# Pseudouridine Synthase from Myxococcota: What Its Surface Asks of a Minibinder

The target is a pseudouridine synthase from Myxococcota, possibly a single domain of it. Every structure and every binding outcome here is computed, not measured, and any of them could be mistaken.

Target sequence: MGEVGAQESAGLAGRAEAEHGEVEVHDDLVHDEQGRPFIEFELEVGSGSEGHRLDRFLSLRFTRLSRNRVHKMLAAGGVRCRSSGRVLRKNSLRVRTGQVLVIRRPAPVEPPVVLDYSVLHRDEQVLVLDKPANLPVHPSARYHRNTLTALMRRRLGPGHGWEMAHRLDRETSGVIVFGRRGGSGPALKGSFFRREVDKHYLALCSGRFEGARTIDIPLGPARGSQILIKVGRRELDDGGQRAQTAVEVVAGGEFRGQPISLVSCRPRTGRTHQIRVHMALIGHPLIGDKLYATSEQEFLDVVERGQPVAELEARLGLWRHALHARSLTLPHPQTGERVCFTAPWPAELGEILALPGDPPGG

Starting design, and so the first current lead: MKYERIDLLLDLFGVDIQTMLEMLLSNEELIENYMRLAKISKEDFEDYLEDLEEIYEVSDDMDEEEKEEIIEAIEELKERLKK

Structure prediction before any mutation:
Amino acid sequence: MGEVGAQESAGLAGRAEAEHGEVEVHDDLVHDEQGRPFIEFELEVGSGSEGHRLDRFLSLRFTRLSRNRVHKMLAAGGVRCRSSGRVLRKNSLRVRTGQVLVIRRPAPVEPPVVLDYSVLHRDEQVLVLDKPANLPVHPSARYHRNTLTALMRRRLGPGHGWEMAHRLDRETSGVIVFGRRGGSGPALKGSFFRREVDKHYLALCSGRFEGARTIDIPLGPARGSQILIKVGRRELDDGGQRAQTAVEVVAGGEFRGQPISLVSCRPRTGRTHQIRVHMALIGHPLIGDKLYATSEQEFLDVVERGQPVAELEARLGLWRHALHARSLTLPHPQTGERVCFTAPWPAELGEILALPGDPPGG
Amino acid sequence: MKYERIDLLLDLFGVDIQTMLEMLLSNEELIENYMRLAKISKEDFEDYLEDLEEIYEVSDDMDEEEKEEIIEAIEELKERLKK
Repeated sequence: MGEVGAQESAGLAGRAEAEHGEVEVHDDLVHDEQGRPFIEFELEVGSGSEGHRLDRFLSLRFTRLSRNRVHKMLAAGGVRCRSSGRVLRKNSLRVRTGQVLVIRRPAPVEPPVVLDYSVLHRDEQVLVLDKPANLPVHPSARYHRNTLTALMRRRLGPGHGWEMAHRLDRETSGVIVFGRRGGSGPALKGSFFRREVDKHYLALCSGRFEGARTIDIPLGPARGSQILIKVGRRELDDGGQRAQTAVEVVAGGEFRGQPISLVSCRPRTGRTHQIRVHMALIGHPLIGDKLYATSEQEFLDVVERGQPVAELEARLGLWRHALHARSLTLPHPQTGERVCFTAPWPAELGEILALPGDPPGG
Repeated sequence: MKYERIDLLLDLFGVDIQTMLEMLLSNEELIENYMRLAKISKEDFEDYLEDLEEIYEVSDDMDEEEKEEIIEAIEELKERLKK
């Protein structure tokens, strides 16, 4: 009952093949007798908390929640004793060492995502995944369970010890790298910071892009826009940051009667939306880009006038921006050798324009 | 819900929440622009941020360092709204 109806074109965006049926999934989503979904996790009472009031124990554990919010959580039945199953509503109840409390929150229906990933590589110090488009990395107000981190916890178990070295936008697919917490994680993050990682993206852009070009345009918050969250050209002496992207054509094609190009993009810097903005600034916005391939008025019509996002997607012809993190080449944190991890060209983008050299039918 | 527009803006922008918070903190005009587009008062935005903070406080899906960074960004944004 928590499953959202397939209101979007589920055949492309929401398809999860039967590979899930072979993997043991650790799901923290539970349902009550009416089928309502909840998210739960456990807290064990340590010896340092023996005999504390329940409300104090929770306040010490959740230092950012006000006393009033803790009391509301208890009153709403959000805490129970694991061993007895009894809901604990009384603020002054005394906790005992070894007690395990189950914290429960309502889990509202989340927007559908592609709730899956493939493993491209795993060794003792490095985990590399192929993230699909339409899968946010971290929780937000709308996405609690429908995230990469939540899915990893379910598949790998709590305490799996992998930490992210970099992030991808929700609609960007491809290679994402993890290291060990307290081990290779800091080294991998350091490699990204020091620009020791060669990043290779593939994108579909509008128009005929020819040859090779290096885009060297500083970026920052767009000036003169009613939509200040957009990134745009911003000069270095005006708060902009250096941004450089090398672009080269791979193939040409057609989409909905208009010329398009498959391009190889190699960012030399890592600014927010860099490839998307750079390509738009030179007149070749990415196919499906809701922010940079649309007019300001089209965006405002969705946000301010309530036009459905589906109408915008129908006009663009694609539900995602066509950007794929094709490969990363970086020093392996254990061996020091440079290794390259590659994610296959996504099927939904291949249907628009195939990657030369990839097998047909894939 | 009164937060529908905030959530829609996040979806359309498409970055993770940490990136969005960092952008809001870097530019006072962006905070005001965001509230205008979302048609939300300072008080309601503070309530939204507290709800978001609760999500991260009780979540065990994230690295503790990343969780703490997001919570610190939320707290700083709340302080700026009190001006």

## The helices near the target's Arg64, Arg69 and Ala141

In which direction does I71L, on the binder's helix 5, push binding?

Prediction: Nowhere; it stays put. The binder's Ile71 rests against the target's Arg64. Leu71 keeps that contact and adds a hydrogen bond from its own backbone to Arg64. Leucine and isoleucine are equally large and equally greasy, which probably explains the small effect. The starting design remains the current lead.

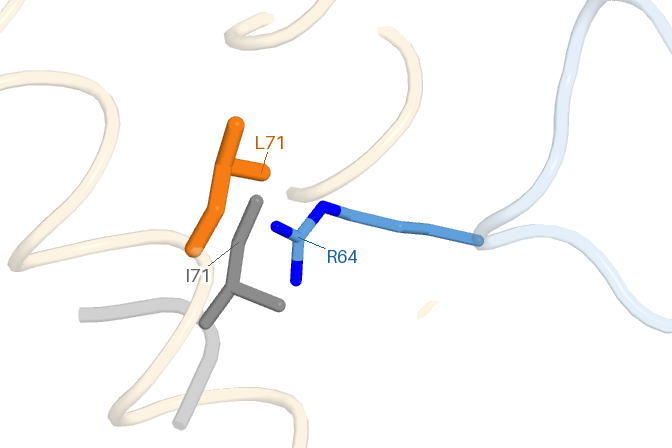
Close-up of I71L with the target's Arg64; the old side chain is gray, the new one orange and the target's residue blue. Here and below, any dashes link polar atoms that lie close in one sampled model; a bond that most other predictions lack is treated as absent in the text.

Now three mutations at once: R5V on helix 1, D16E in the loop after it, and D51E on helix 4. Would someone please tell me where this variant stands relative to the current lead in binding the target?

Prediction: Behind it. Arg5 only grazes the target's Val303 and Glu304, and Val5 grazes Val303 alone. Asp16 has a salt bridge with the target's Arg167, which Glu16 loses, leaving light touches. Asp51 likewise pairs with Arg69, while Glu51 merely brushes it. The lost charge pairs may be to blame, but three mutations together cannot say which matters. The lead is unchanged.

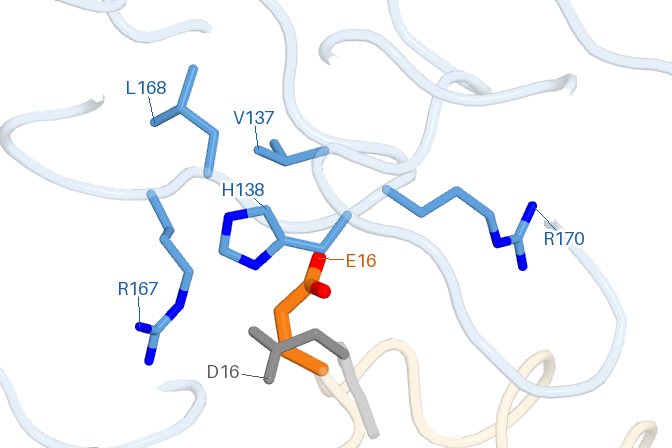
Close-up of D16E with the target's Val137, His138, Arg167, Leu168 and Arg170.

If it isn't too much trouble, could you let me know whether L52I, on helix 4, is likely to hurt the interaction?

Prediction: No, it probably stays the same. Leu52 sits against the target's Ser140 and Ala141, and Ile52 keeps only Ala141. Elsewhere, the binder's Glu50 gains a hydrogen bond to Ser66, and its Glu75 and Lys78 now reach Arg64. Those gains may offset the small loss. The lead stays as it was.

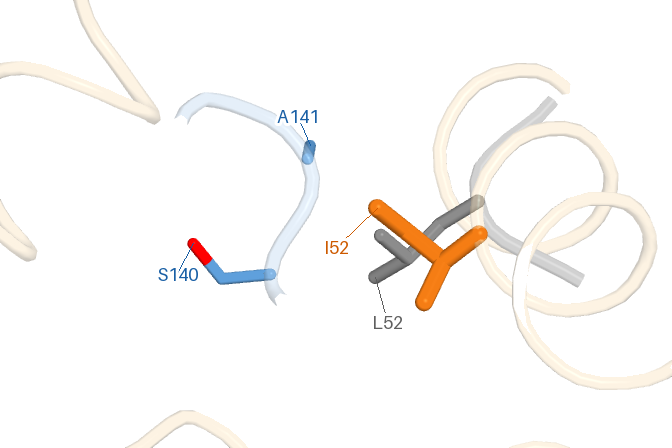
Close-up of L52I with the target's Ser140 and Ala141.

Next come D11E on helix 1, L37R on helix 3 and I55L on helix 4. Is this variant predicted to bind the target more strongly?

Prediction: No, it appears to bind more weakly. Glu11 keeps Asp11's salt bridge with the target's Arg142 and its hydrogen bond to Tyr143. Arg37 gains a salt bridge with Glu304, where Leu37 made only light contact. Leu55 leaves Ala141 for Arg105 and Pro108. Farther off, the binder's Gln18 and Asn33 each lose a hydrogen bond. These contacts don't clearly explain the result, and the lead holds.

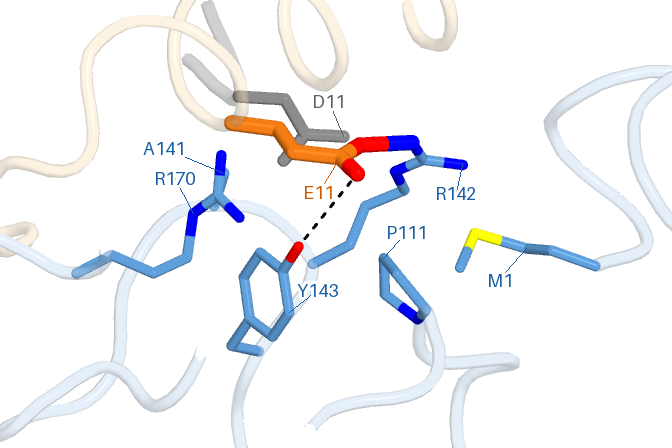
Close-up of D11E with the target's Met1, Pro111, Ala141, Arg142, Tyr143 and Arg170.

I'd welcome your opinion on E54A on helix 4, S59F in the loop after it, and E75D on helix 5: do they push affinity up or down?

Prediction: Neither direction, it seems. Glu54 has salt bridges with the target's Arg69 and Arg105, and Ala54 keeps only a contact with Leu65. Ser59 has no steady partner, whereas Phe59 lies against His144 and Arg145. Asp75 forms a salt bridge with Arg64, which Glu75 only grazed. The new contacts may compensate for the lost charge pairs. The lead is still the starting design.

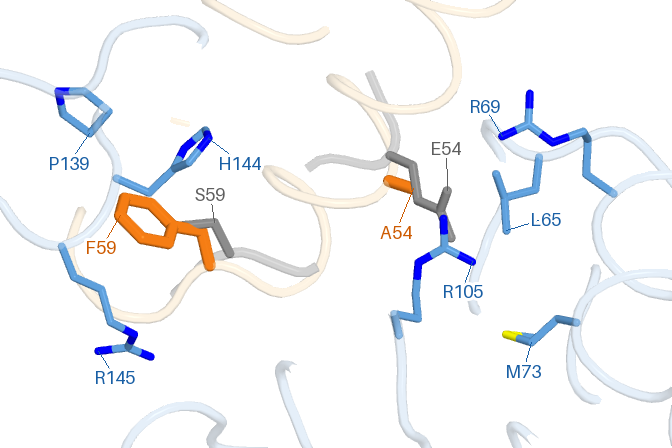
Close-up of E54A and S59F with the target's Leu65, Arg69, Met73, Arg105, Pro139, His144 and Arg145.

## The first helix and the binder's loops

Consider L12W on helix 1, V15N in the loop after it, and T19Y on helix 2. Would you be so kind as to tell me whether this variant binds more tightly or more loosely than the current lead?

Prediction: More loosely, unfortunately. Leu12 touches the target's Phe299; Trp12 spreads across Lys290, Phe299, Val302 and Leu312. Val15 rests on His273, which Asn15 only grazes. Tyr19 settles against Thr272. Meanwhile, the binder's Asn33 loses its hydrogen bonds to the backbone of Gln226 and Leu228. Perhaps the bulkier side chains cost more than they bring, though the mutations can't be separated. The lead doesn't change.

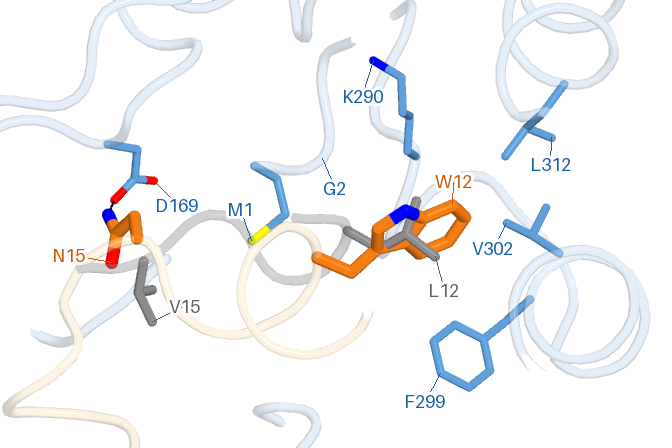
Close-up of L12W and V15N with the target's Met1, Gly2, Asp169, Lys290, Phe299, Val302 and Leu312.

A single mutation now: N27E, in the loop between helices 2 and 3. In which direction does it push binding?

Prediction: Upward. Asn27 has no steady contact with the target, but Glu27 forms a salt bridge with Arg234. Nearby, the binder's Glu29 gains another with Arg223. Some hydrogen bonds disappear elsewhere, including Gln18's to Arg167. A negative charge facing arginines is the likely reason for the gain. With only one mutation made, the predicted improvement belongs to it, and this variant becomes the current lead.

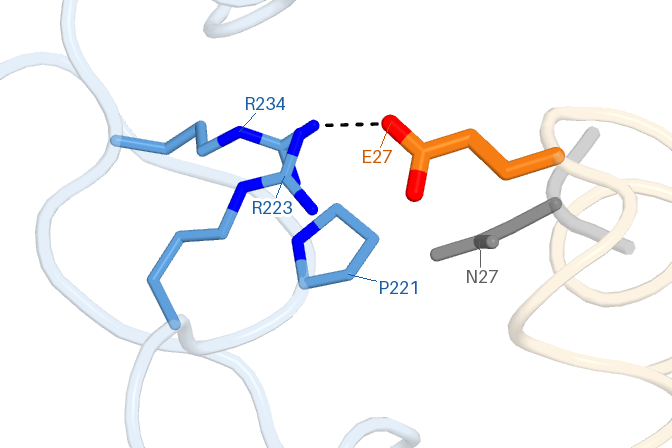
Close-up of N27E with the target's Pro221, Arg223 and Arg234.

Onto that lead go V15T after helix 1, V58M on helix 4 and E65S on helix 5. Where does the variant stand relative to the lead in binding the target?

Prediction: Ahead of it. Thr15 stays against the target's His273 and adds hydrogen bonds to His273 and Asp169. Met58 gives up Val58's backbone hydrogen bond to Arg105 but reaches Met73 and Ile103. Glu65 has a salt bridge with Arg181 yet sits near the like-charged Glu163; Ser65 instead hydrogen-bonds to Lys189. Methionine's greater length may help it reach more greasy surface, but the three share the credit. All are carried forward in the new lead.

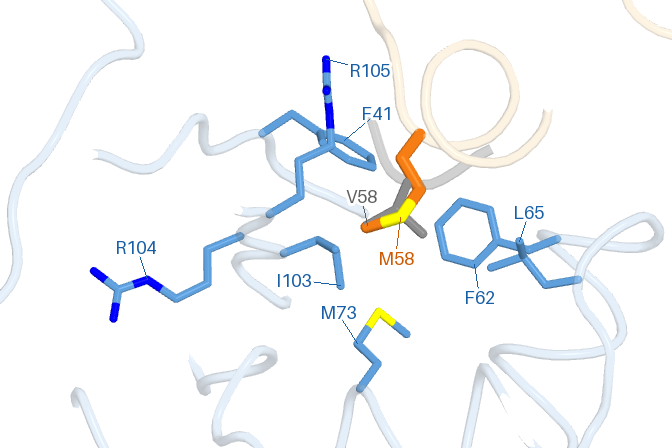
Close-up of V58M with the target's Phe41, Phe62, Leu65, Met73, Ile103, Arg104 and Arg105.

## The fourth helix and the loop after it

Take L52Y on helix 4, D60E in the following loop and S65Q on helix 5. Could you let me know whether they are likely to hurt the interaction with the target?

Prediction: Yes, they likely hurt it. Leu52 touches the target's Ser140, while Tyr52 hydrogen-bonds to the backbone of Ala141 and lies against Ala141 and His144. Glu60 preserves Asp60's salt bridge with Arg153. Gln65 loses Ser65's hydrogen bond to Lys189, and the binder's Glu22 loses its salt bridge with Arg167. Those polar losses may outweigh tyrosine's gains. The lead stands.

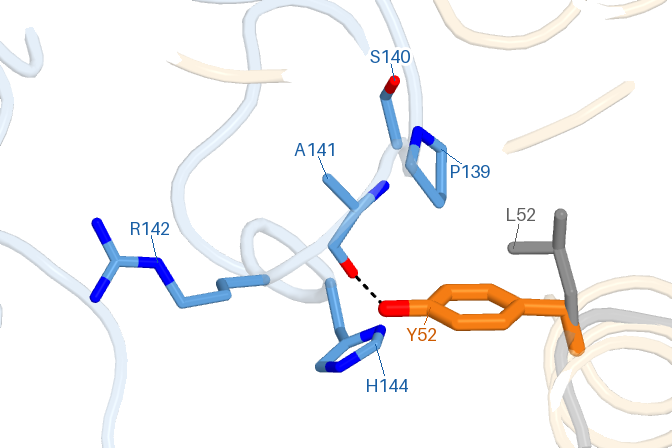
Close-up of L52Y with the target's Pro139, Ser140, Ala141, Arg142 and His144.

What of E50M and L52H on helix 4, with M62H in the loop beyond? Is this variant predicted to bind more strongly?

Prediction: No, it appears to bind far more weakly. Glu50 has a salt bridge with the target's Arg69; Met50 touches that arginine but cannot pair with its charge. His52 trades Ser140 for Ala141. Met62 nestles against His138, Pro139 and Thr149, and His62 has only a faint contact with Arg181. The binder's Phe13 also loses Leu291 and Phe299. Lost charge pairing and lost greasy contact both plausibly contribute, in unknown shares. The lead is kept.

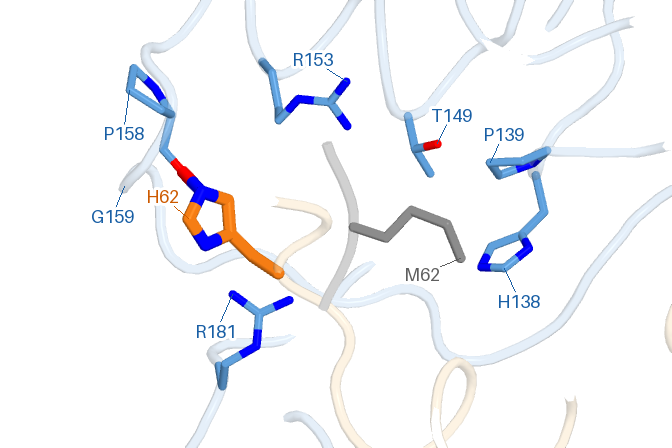
Close-up of M62H with the target's His138, Pro139, Thr149, Arg153, Pro158, Gly159 and Arg181.

## The first two helices

I'd welcome opinions on D7E and D11Y on helix 1, joined by Q18W on helix 2. Up or down for the affinity?

Prediction: Up. Asp7 lies against the target's Arg142; Glu7 also touches Ala141 and hydrogen-bonds to Ser140 and to Ala141's backbone. Tyr11 gives up Asp11's salt bridges with Arg142 and Arg170, but rests on Arg170, Lys290 and Val309 and hydrogen-bonds to Glu313. Trp18 swaps Gln18's hydrogen bond to Arg167 for contact with Arg167 and His138. Aromatic rings sit well beside positive charges, which may help here. The trio is carried forward as the new lead.

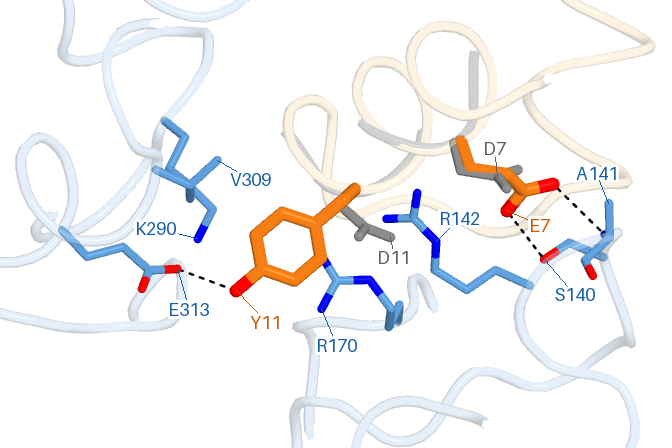
Close-up of D11Y and D7E with the target's Ser140, Ala141, Arg142, Arg170, Lys290, Val309 and Glu313.

Would you be so kind as to tell me whether S26Q, at the end of helix 2, binds more tightly or more loosely than this lead?

Prediction: Neither; it binds about as well. Ser26 grazes the target's Pro221, and the longer Gln26 settles against it. Elsewhere, the binder's Phe13 loses Ile227 and its Met20 loses Ile229, which may cancel the gain. The lead remains.

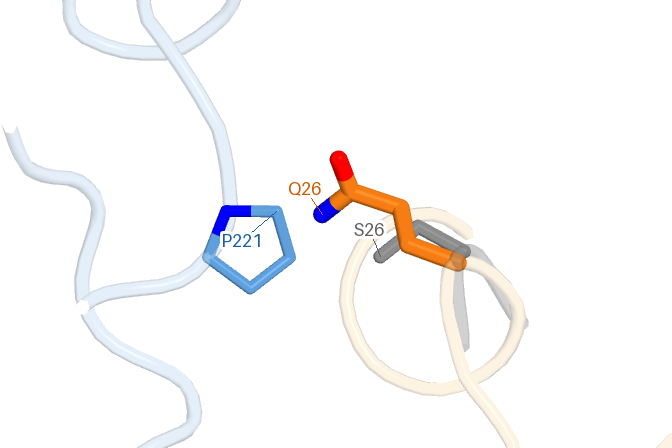
Close-up of S26Q with the target's Pro221.

Suppose Y11D and W18Q undo two of the lead's mutations while Glu7 stays, and D60G is added in the loop after helix 4. Which way does binding go?

Prediction: Downward. Asp11 regains salt bridges with the target's Arg142 and Arg170 but loses Lys290, Val309 and Glu313. Gln18 recovers its hydrogen bond to Arg167 and loses His138. Gly60, without a side chain, cannot keep Asp60's salt bridge with Arg153. The result fits a useful role for the aromatic pair, but D60G clouds the test. The lead is unchanged.

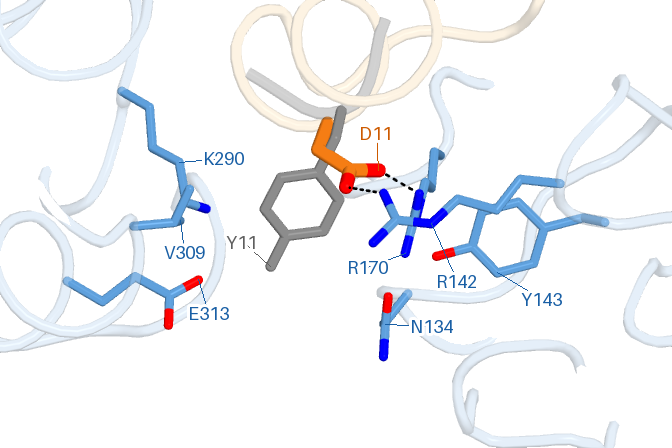
Close-up of Y11D with the target's Asn134, Arg142, Tyr143, Arg170, Lys290, Val309 and Glu313.

## The acidic end of helix 4 and its loop

D51E returns, this time alone. Where does the variant stand relative to the current lead in binding the target?

Prediction: Level with it. Asp51 and Glu51 both form a salt bridge with the target's Arg69, and their equal charge probably explains the tie. Elsewhere, the binder's Arg36 loses its salt bridge with Glu304, while Met23 and Leu24 gain contact with Ile229. The lead stays put.

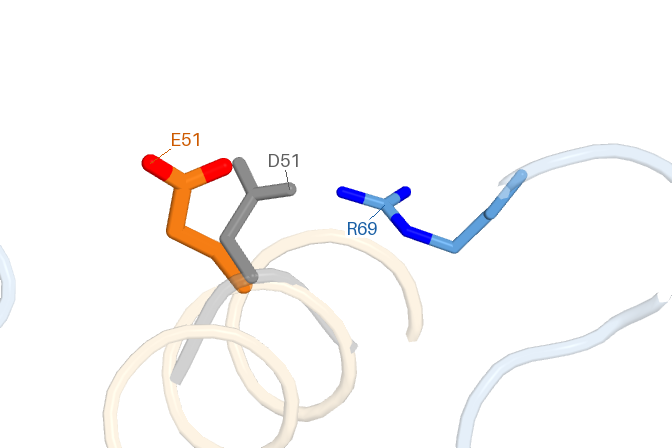
Close-up of D51E with the target's Arg69.

Finally for this stretch, S26Q on helix 2 comes with D60E and D61S in the loop after helix 4. Is the combination likely to hurt the interaction?

Prediction: No, it probably stays the same. Gln26 again rests on the target's Pro221. Glu60 keeps the salt bridge with Arg153, while Ser61 loses Asp61's but still touches Thr149, Ala150 and Arg153. One remaining acid beside Arg153 may be enough here. The lead is not replaced.

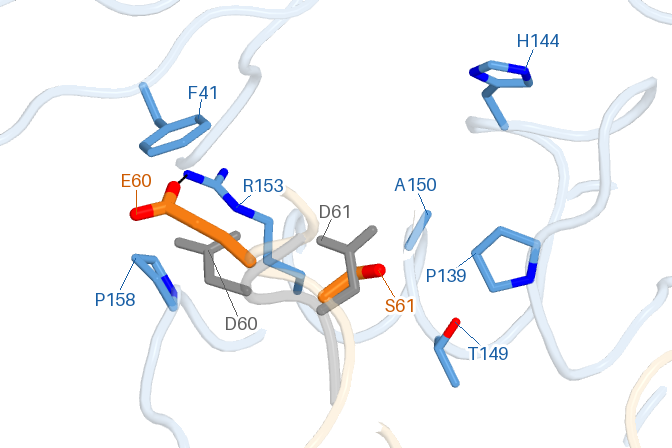
Close-up of D61S and D60E with the target's Phe41, Pro139, His144, Thr149, Ala150, Arg153 and Pro158.

## The design that leads overall

The overall best is the variant that brought in D7E, D11Y and Q18W, on top of N27E, V15T, V58M and E65S. It is predicted to bind far more strongly than the starting design.

Final design: MKYERIELLLYLFGTDIWTMLEMLLSEEELIENYMRLAKISKEDFEDYLEDLEEIYEMSDDMDESEKEEIIEAIEELKERLKK

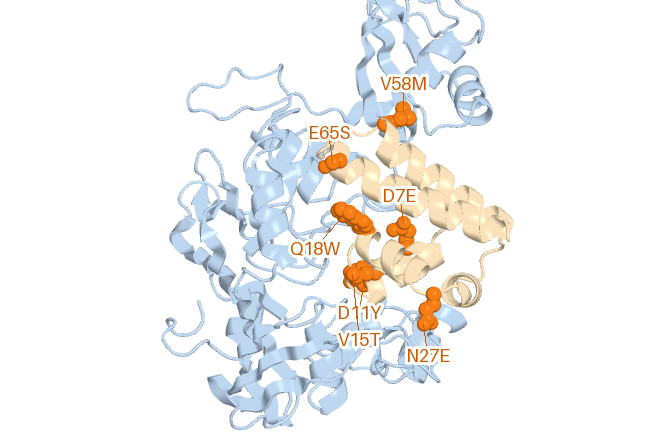
The whole final complex, with the target pale blue, the binder pale orange and the side chains that differ from the start shown as orange spheres.

## What this target wants from a binder

The predictions favor acids facing the target's many arginines. Position 27 gives the clearest case: glutamate opposite Arg234 helps on its own. At 51, either acid serves beside Arg69. Replacing the acid at 50 or 60 with an uncharged residue appears only in weaker combinations, yet the losses at 54 and 61 are tolerated in mixed company, so not every salt bridge looks essential.

On the first two helices, they favor glutamate at 7, tyrosine at 11 and tryptophan at 18, near Arg142, Arg170 and Arg167. These arrive together, so their shares are unknown. Threonine at 15, methionine at 58 and serine at 65 also earn their place only as a group.

Greasy side chains suit 52, 62 and 71. Leucine or isoleucine works at 52 and 71, while histidine at 52 and 62 belongs to the weakest combination. Position 26 accepts serine or glutamine.

What should a designer avoid? Stripping charge and greasy contact together, and assuming that a bigger side chain or an extra contact must help: tryptophan at 12 and arginine at 37 both gain contacts, yet their variants are predicted to bind more weakly.